# Binding the Strongyloidea SXP/RAL-2 protein with a helical minibinder

The target is an SXP/RAL-2 family protein with an Ani s 5-like cation-binding domain, from Strongyloidea.

Target sequence: MLLRICAAVMLLALTSATDRKGTVTSDEEETSKEPMGFKTADTPEFLKLASDSARKEYIELESNMNVPLGAMRIAQDAWAKKIGGSVLTAYQEHMAAQDLAKETEDARMNRTVENLSPAAQAADRVIRGIYSNETLTKKQINTEVSKKMKKLPRKVLNELTLASQ

Starting binder: DEDEDEDEDDDDDDGGDSPESLKRAYQGAKNYAERIARFQNRFSPADSKSQMSELMDEIFKDL

The two are predicted to dock like this:
């Protein structure tokens, strides 16, 4: 079971890297740039296993932009424990894979940002710190990121754009 | 030798941050923010695109 989780995450990371390379992004996605590991049609296994009503409950929970990120994760974990069984097991595997994908992406971004100007490196640290602050809601994150981006010189914005490619 | 025509440096030099050039810079940086949101906050791709649309609206409001 743990080995399957590791394999799934490795495939996800590989797909992401390939996406950048492809550029073929036909539909955009570009996917390859974009096709992405997270297409809307790509429903996680734990949601496929859940009943229709349980799935609706999770989706409503996830879509709420006014819940702090940390509280969201607590509520998601509680939902999975309430359902239990194979849904809980698949949920835990999915979240572990997402945690590893985040760690992998953080390392990739760190390598890319090291090649940018000190001002871009500082801006990246601030902006990624805002997104990582689990006491903020998604709406609060947008407000704080907007405030920061409005103060950045165009040159720094362009450097951050390059880092995301 | 069409480079010169395509330079676009003819007129609107970039001596200032014209609204159009800032808008392009923010649109480009949207991809940076979307990538962070998708991976660092575990947003689904559709949710990340929606959040980015609201971010852009907020940046361009009164800007």
């Amino acid at each position: 079971m743990l080995l399957r989780i590791c394999a799934a995450v490795m495939l996800l990371a590989l797909t992401s890297a390939t996406d950048r390379k492809g550029t073929v992004t036909s539909d955009e996605e570009e996917t390859s740039k974009e096709p992405m590991g997270f297409k809307t049609a790509d429903t996680p296994e734990f949601l496929k296993l859940a009943s229709d009503s349980a799935r609706k409950e999770y989706i409503e929970l996830e879509s709420n932009m006014n819940v702090p990120l940390g509280a969201m994760r607590i509520a998601q974990d509680a939902w999975a424990k309430k359902i239990g069984g194979s849904v809980l097991t698949a949920y835990q595997e999915h979240m572990a894979a997402q945690d590893l994908a985040k760690e992998t992406e953080d390392a990739r971004m760190n390598r890319t940002v090291e090649n940018l100007s000190p001002a871009a490196q500082a801006a990246d640290r601030v902006i990624r710190g805002i997104y990582s602050n689990e006491t903020l809601t998604k709406k609060q994150i947008n407000t704080e990121v907007s405030k920061k981006m409005k103060k950045l010189p165009r040159k720094v914005l362009n450097e951050l754009t390059l880092a995301s490619q | 030798d069409e480079d010169e025509d395509e330079d676009e440096d003819d007129d609107d030099d970039d001596g200032g941050d014209s609204p159009e050039s800032l808008k392009r810079a923010y649109q480009g940086a949207k991809n940076y923010a979307e990538r962070i949101a998708r991976f660092q906050n575990r947003f689904s791709p559709a949710d990340s695109k929606s959040q980015m649309s609201e971010l852009m609206d907020e940046i361009f409001k009164d800007l």

All structures and changes in binding described here are computed predictions, with no laboratory measurement behind them.

## The middle of helix 1

The first mutant, A33V+F39L, ranks worse than the starting binder, our initial reference. Valine at 33 reaches the target's Y131 and M149, which alanine only grazes, while leucine at 39 trades contact with the target's A101 and E105 for K102. Elsewhere, the binder's D47 loses its salt bridge to the target's K138, and A29 and N41 lose packing. These losses may outweigh the closer fit of valine.

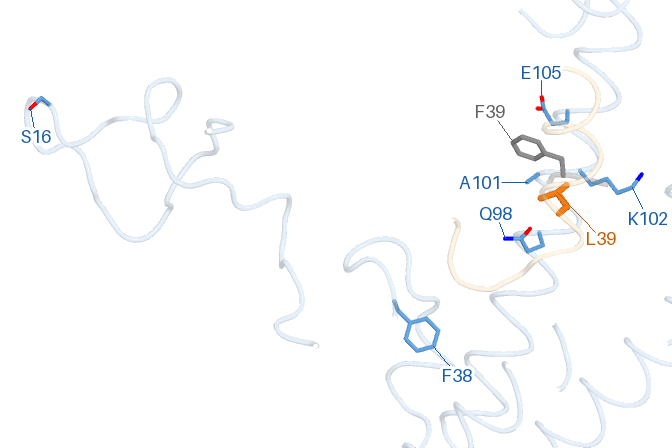
F39L near the target's A101, K102 and E105, with the old side chain in gray, the new one in orange and target residues in blue. In every panel, a dashed line is a polar contact in that particular model; the text goes by what most predictions agree on, which may be fewer bonds.

With D14E+G28Y+E58R, the predicted effect is strongly negative, and the binder cannot be placed reliably. In the reference, D14 makes no lasting contact, the G28 backbone hydrogen-bonds to the target's T161, and E58 hydrogen-bonds to the target's T143 and, through backbone, K150. Tyrosine may crowd the close approach at 28, and arginine puts a positive charge beside a lysine.

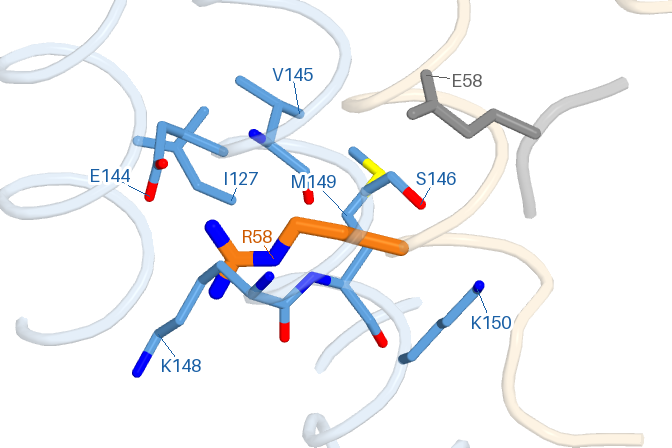
E58R near the target's S146, M149 and K150, with the mutant laid onto the reference pose.

R35W+F39M+Q51G is expected to be a much weaker binder, again without a dependable binding position. Tryptophan cannot keep R35's salt bridge to the target's E105, and glycine removes a side chain that lies against the target's M65, K138 and N142. Glycine also tends to destabilize helices. Methionine's part at 39 cannot be separated from these changes.

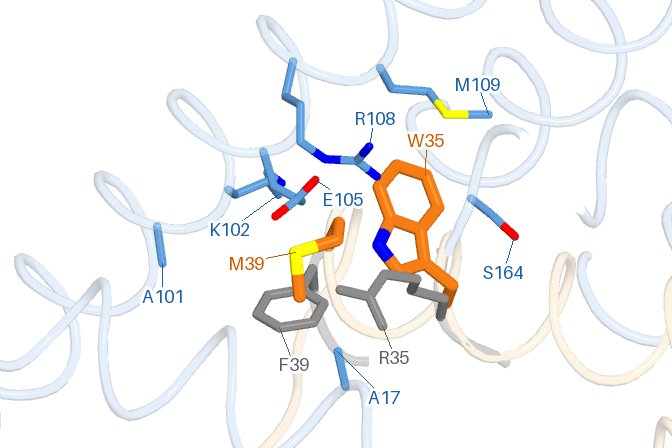
R35W and F39M near the target's A101, E105, R108 and S164.

A37K+F39I also ranks far worse and leaves the placement uncertain. The binder's small A37 rests on the target's Y131, where a long, charged lysine may not fit. Isoleucine at 39 brings a branch close to the backbone beside the target's A101 and E105, so either replacement could contribute.

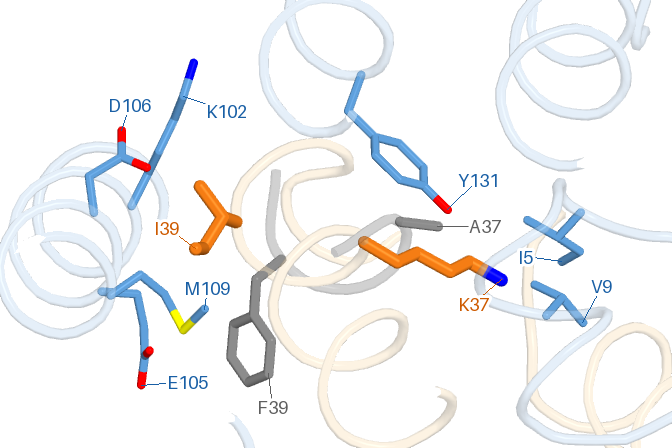
A37K and F39I near the target's K102, E105 and Y131.

## The end of helix 2 and the edge of helix 1

The modelled interface deteriorates with E54N+E58H+I59S. The binder shifts, and all three new side chains only brush the target. Position 54 leaves the target's M65, 58 loses its hydrogen bonds, and serine at 59 gives up isoleucine's packing against the target's S146, M149 and K150. New contacts from the binder's N41 and R42 apparently do not make up for the loosened end of helix 2.

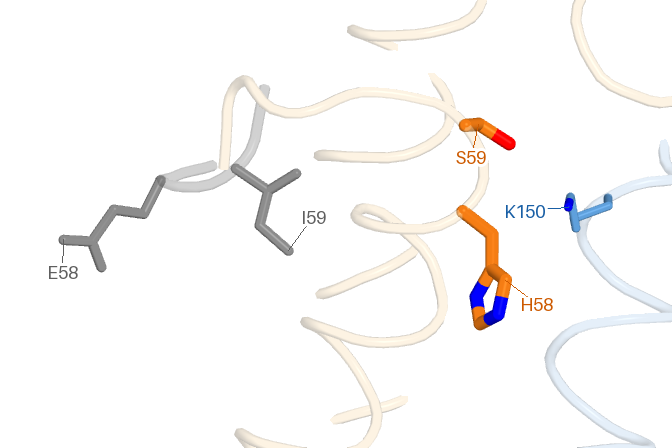
E58H and I59S near the target's K150, with the old binder laid onto the new pose.

R35K+E58Y is expected to reduce affinity. Lysine keeps the salt bridge to the target's E105 but no longer reaches S164. Tyrosine at 58 lies against the target's S146 and K150 without glutamate's hydrogen bonds, and the binder's Y32 loses contact with the target's M109. Keeping the charge at 35 is not enough in this combination.

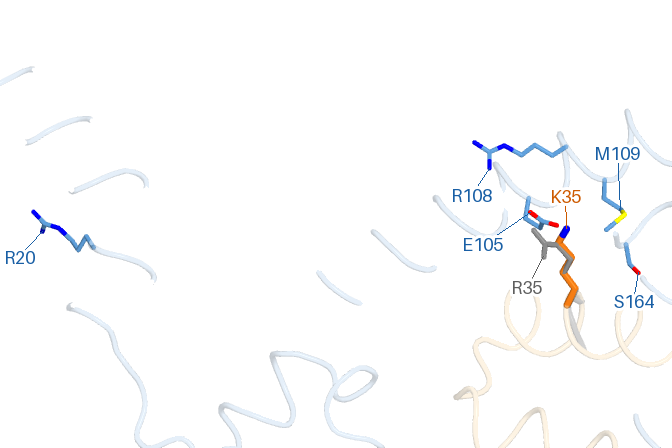
R35K near the target's E105, R108 and S164.

D17N+G28N+E58F ranks much worse, and no trustworthy complex emerges. The binder's D17 only skims the target's R154, so the other replacements are likelier causes. Asparagine adds bulk where G28 approaches the target's T161, and the phenylalanine ring cannot take over E58's hydrogen bond to the target's T143.

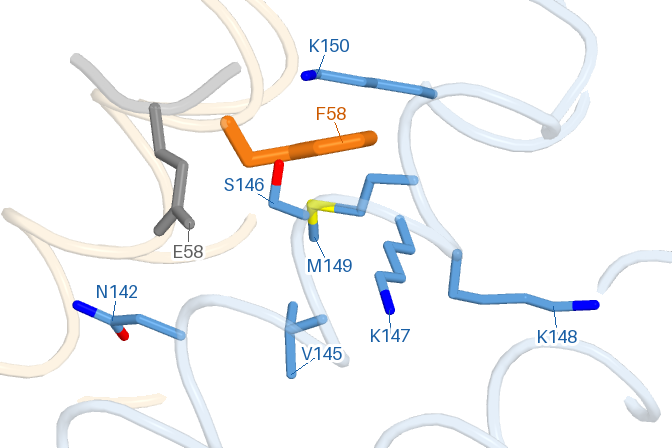
E58F near the target's S146, M149 and K150, with the mutant laid onto the reference pose.

For A33V+R35E+E54S, the predicted effect is negative. V33 again meets the target's Y131 and M149, and S54 lets go of its M65. Reversing the charge at 35 relieves the like-charge approach to the target's R108, but turns the salt bridge with E105 into a meeting of two acids. That suggests E105 is the more important neighbor.

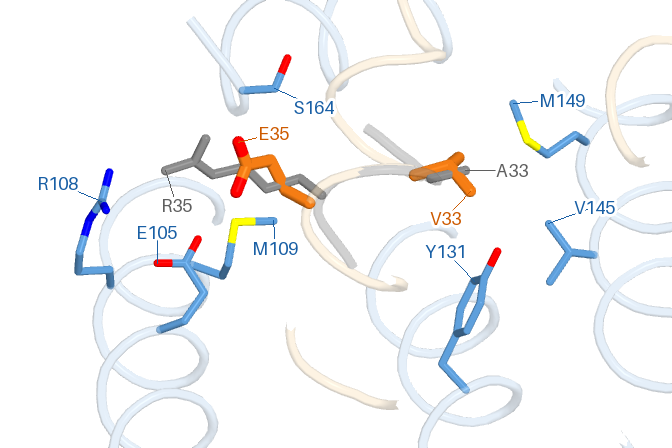
R35E and A33V near the target's E105, R108, Y131 and M149.

## The start of helix 1 and the patch around the target's L157

G16D+S21Y+Y32D is expected to reduce affinity sharply, and its placement is unreliable. The binder's G16 and S21 lie by the target's R154, with S21 hydrogen-bonded to it. Y32 does more, nestling among the target's M109, I127, L160 and S164 and hydrogen-bonding to D124. Aspartate would leave that largely nonpolar site underfilled and face another acid, making Y32D the leading suspect.

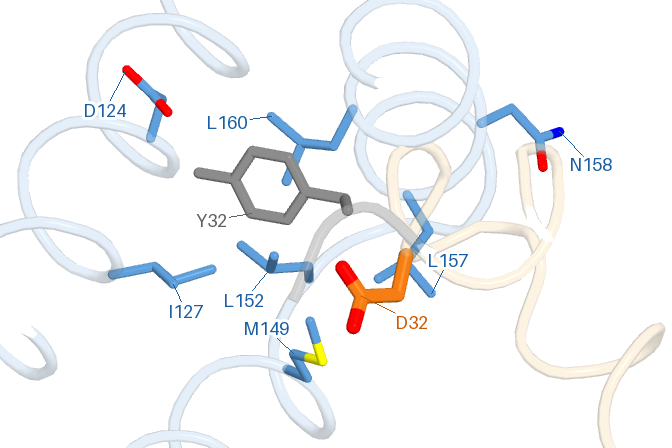
Y32D near the target's D124, I127 and L160, with the mutant laid onto the reference pose.

The modelled interface deteriorates greatly with Y26R+E58R. The binder moves, and neither arginine holds a lasting contact. Y26's packing against the target's M149, K150 and L157 disappears, as do E58's hydrogen bonds. Both arginines replace neighbors of the target's K150, so repulsion may add to the loss, despite a new salt bridge from the binder's D17 to the target's R154.

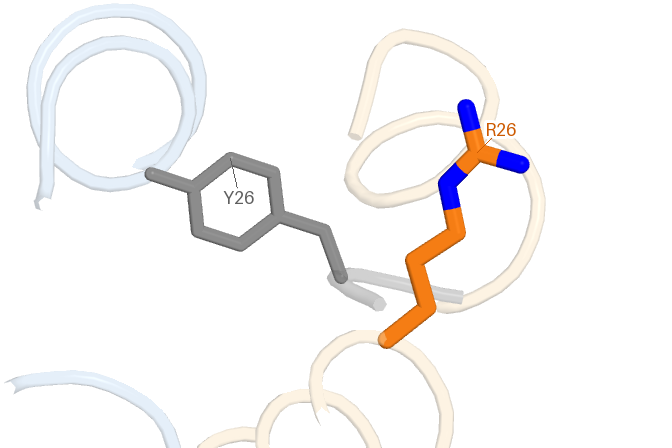
Y26R with the old binder laid onto the new pose, and no target residue close enough to be drawn.

D17S+Y26D+Y32W ranks far worse, with no well-defined binding position. Aspartate at 26 removes the ring that covers the target's M149 and L157. Tryptophan keeps position 32 aromatic, but it is larger and lacks the hydroxyl suited to the target's D124. Either change seems more consequential than shortening the peripheral D17.

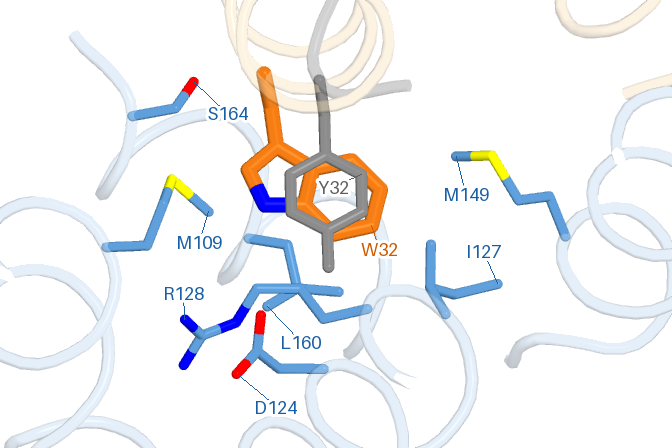
Y32W near the target's M109, D124, I127 and L160.

A25N+I59A is likewise expected to be a far weaker binder and cannot be positioned with confidence. Asparagine puts a larger, polar group where A25 fits against the target's R154 and L157. Alanine at 59, like serine before it, is probably too short to cover the target's M149 and K150.

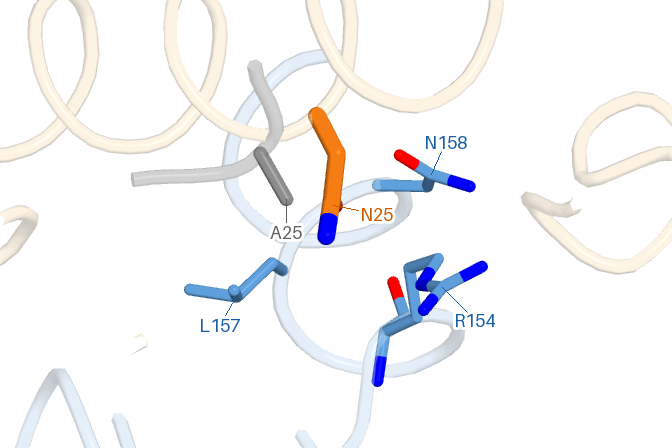
A25N near the target's R154, L157 and N158.

## Around the turn between the helices

Q40Y+N41L ranks better and becomes the reference. Tyrosine keeps glutamine's contact with the target's K102 and hydrogen bond to D106, and extends to R128, Y131 and S132. Leucine gives up a hydrogen bond to the backbone of the target's Y131, but sits against L69, Y131 and K138. The binder shifts and loses the D47 salt bridge. Broader packing around Y131 plausibly explains the gain, though neither replacement is tested alone.

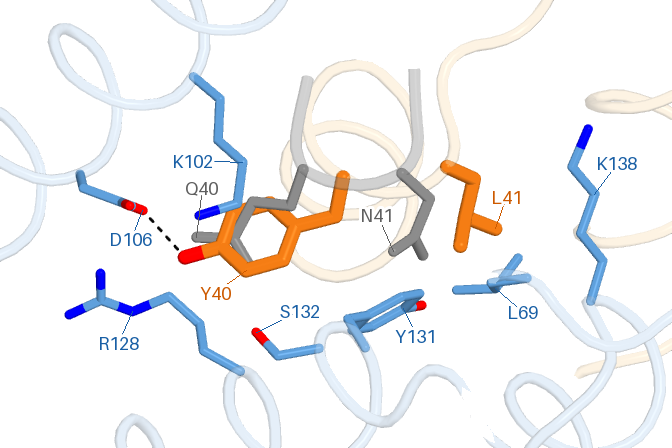
Q40Y and N41L among the target's L69, K102, D106, R128, Y131 and K138.

On this new reference, I36F+Y40L has a strongly negative predicted effect. Phenylalanine keeps isoleucine's contacts with the target's R128 and Y131 and adds M109. In the shifted complex, however, L40 loses the hydrogen bond to the target's D106 and lies by L69, Y131 and I141, while the binder's L41 loses its packing. Extra bulk at 36 or the missing polar group at 40 may push the helix out of register.

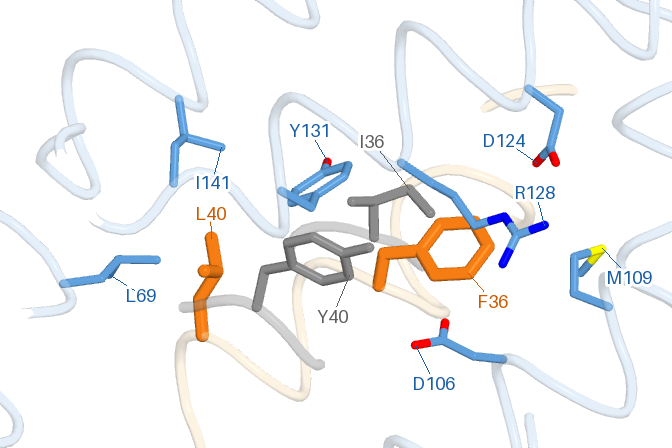
Y40L and I36F near the target's L69, D106, M109 and Y131, with the old binder laid onto the new pose.

L22R+Q51Y+E54Q is expected to enhance affinity and is carried forward on top of Q40Y+N41L. Arginine at the previously idle position 22 hydrogen-bonds to the backbone of the target's L152. As the binder shifts, position 51 gives up hydrogen bonds to the backbone of the target's E62 and S63, and tyrosine settles against M65, K138 and N142, hydrogen-bonding to the last two. This restores the contacts Q51 has in the starting design, now with a broader side chain. Q54 loses contact with the target's M65 and a salt bridge to K139, so the benefit more likely comes from 22 or 51.

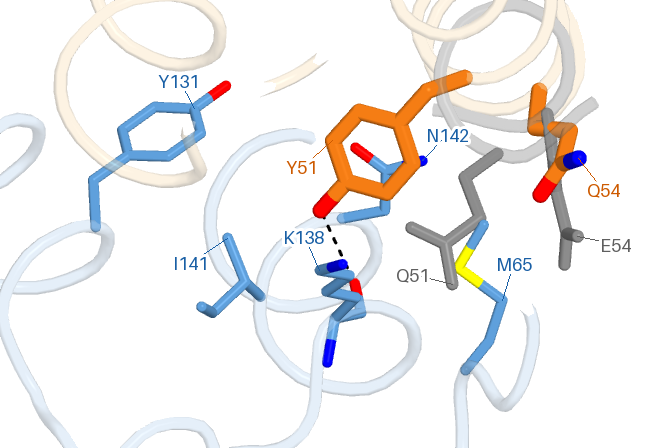
Q51Y and E54Q near the target's M65, K138 and N142, with the old binder laid onto the new pose.

With S21R+F39A+F43L, the modelled interface improves over that reference, and these replacements are kept too. R21 lies along the target's R154 despite their like charges. A39 retains only the contact with the target's E105, and L43 leaves M65 and hardly reaches K138. The binder's R35 gains a hydrogen bond to the backbone of the target's S164, but contacts are also lost, and they do not clearly explain the improvement. Evidently a large side chain at 39 is dispensable here.

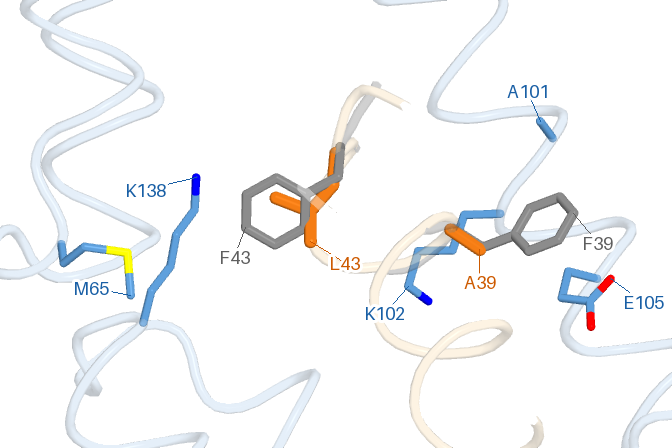
F39A and F43L near the target's M65, A101, K102, E105 and K138.

## The whole interface

The best design combines S21R+L22R+F39A+Q40Y+N41L+F43L+Q51Y+E54Q. It ranks far better than the starting binder, and its interface is predicted with confidence.

Final binder: DEDEDEDEDDDDDDGGDSPERRKRAYQGAKNYAERIARAYLRLSPADSKSYMSQLMDEIFKDL

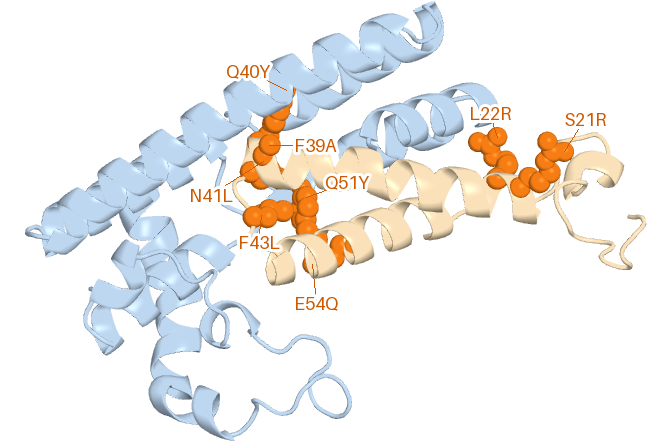
The final complex, with the target in pale blue, the binder in pale orange and side chains that differ from the start as orange spheres.

Every mutant combines replacements, so preferences at single positions are inferences. Along helix 1, the predictions favor small residues at binder positions 25, 28 and 37, which approach the target's L157, T161 and Y131. They favor tyrosine at 26 against the target's K150 and L157, and at 32, where packing comes with a hydrogen bond to the target's D124. Arginine suits 35, opposite the target's E105. Around the target's Y131, the favored set is the binder's I36, Y40 and L41, with Y40 also hydrogen-bonding to the target's D106.

On helix 2, the predictions favor tyrosine at 51 by the target's K138 and N142, glutamate at 58 by its T143, and a substantial nonpolar side chain at 59 over its M149. The periphery accepts arginines at 21 and 22 and smaller residues at 39 and 43. The predictions argue against enlarging the small helix 1 residues, putting charge at 26 or 32, placing an acid at 35, making 58 basic or aromatic, or shrinking 51 or 59.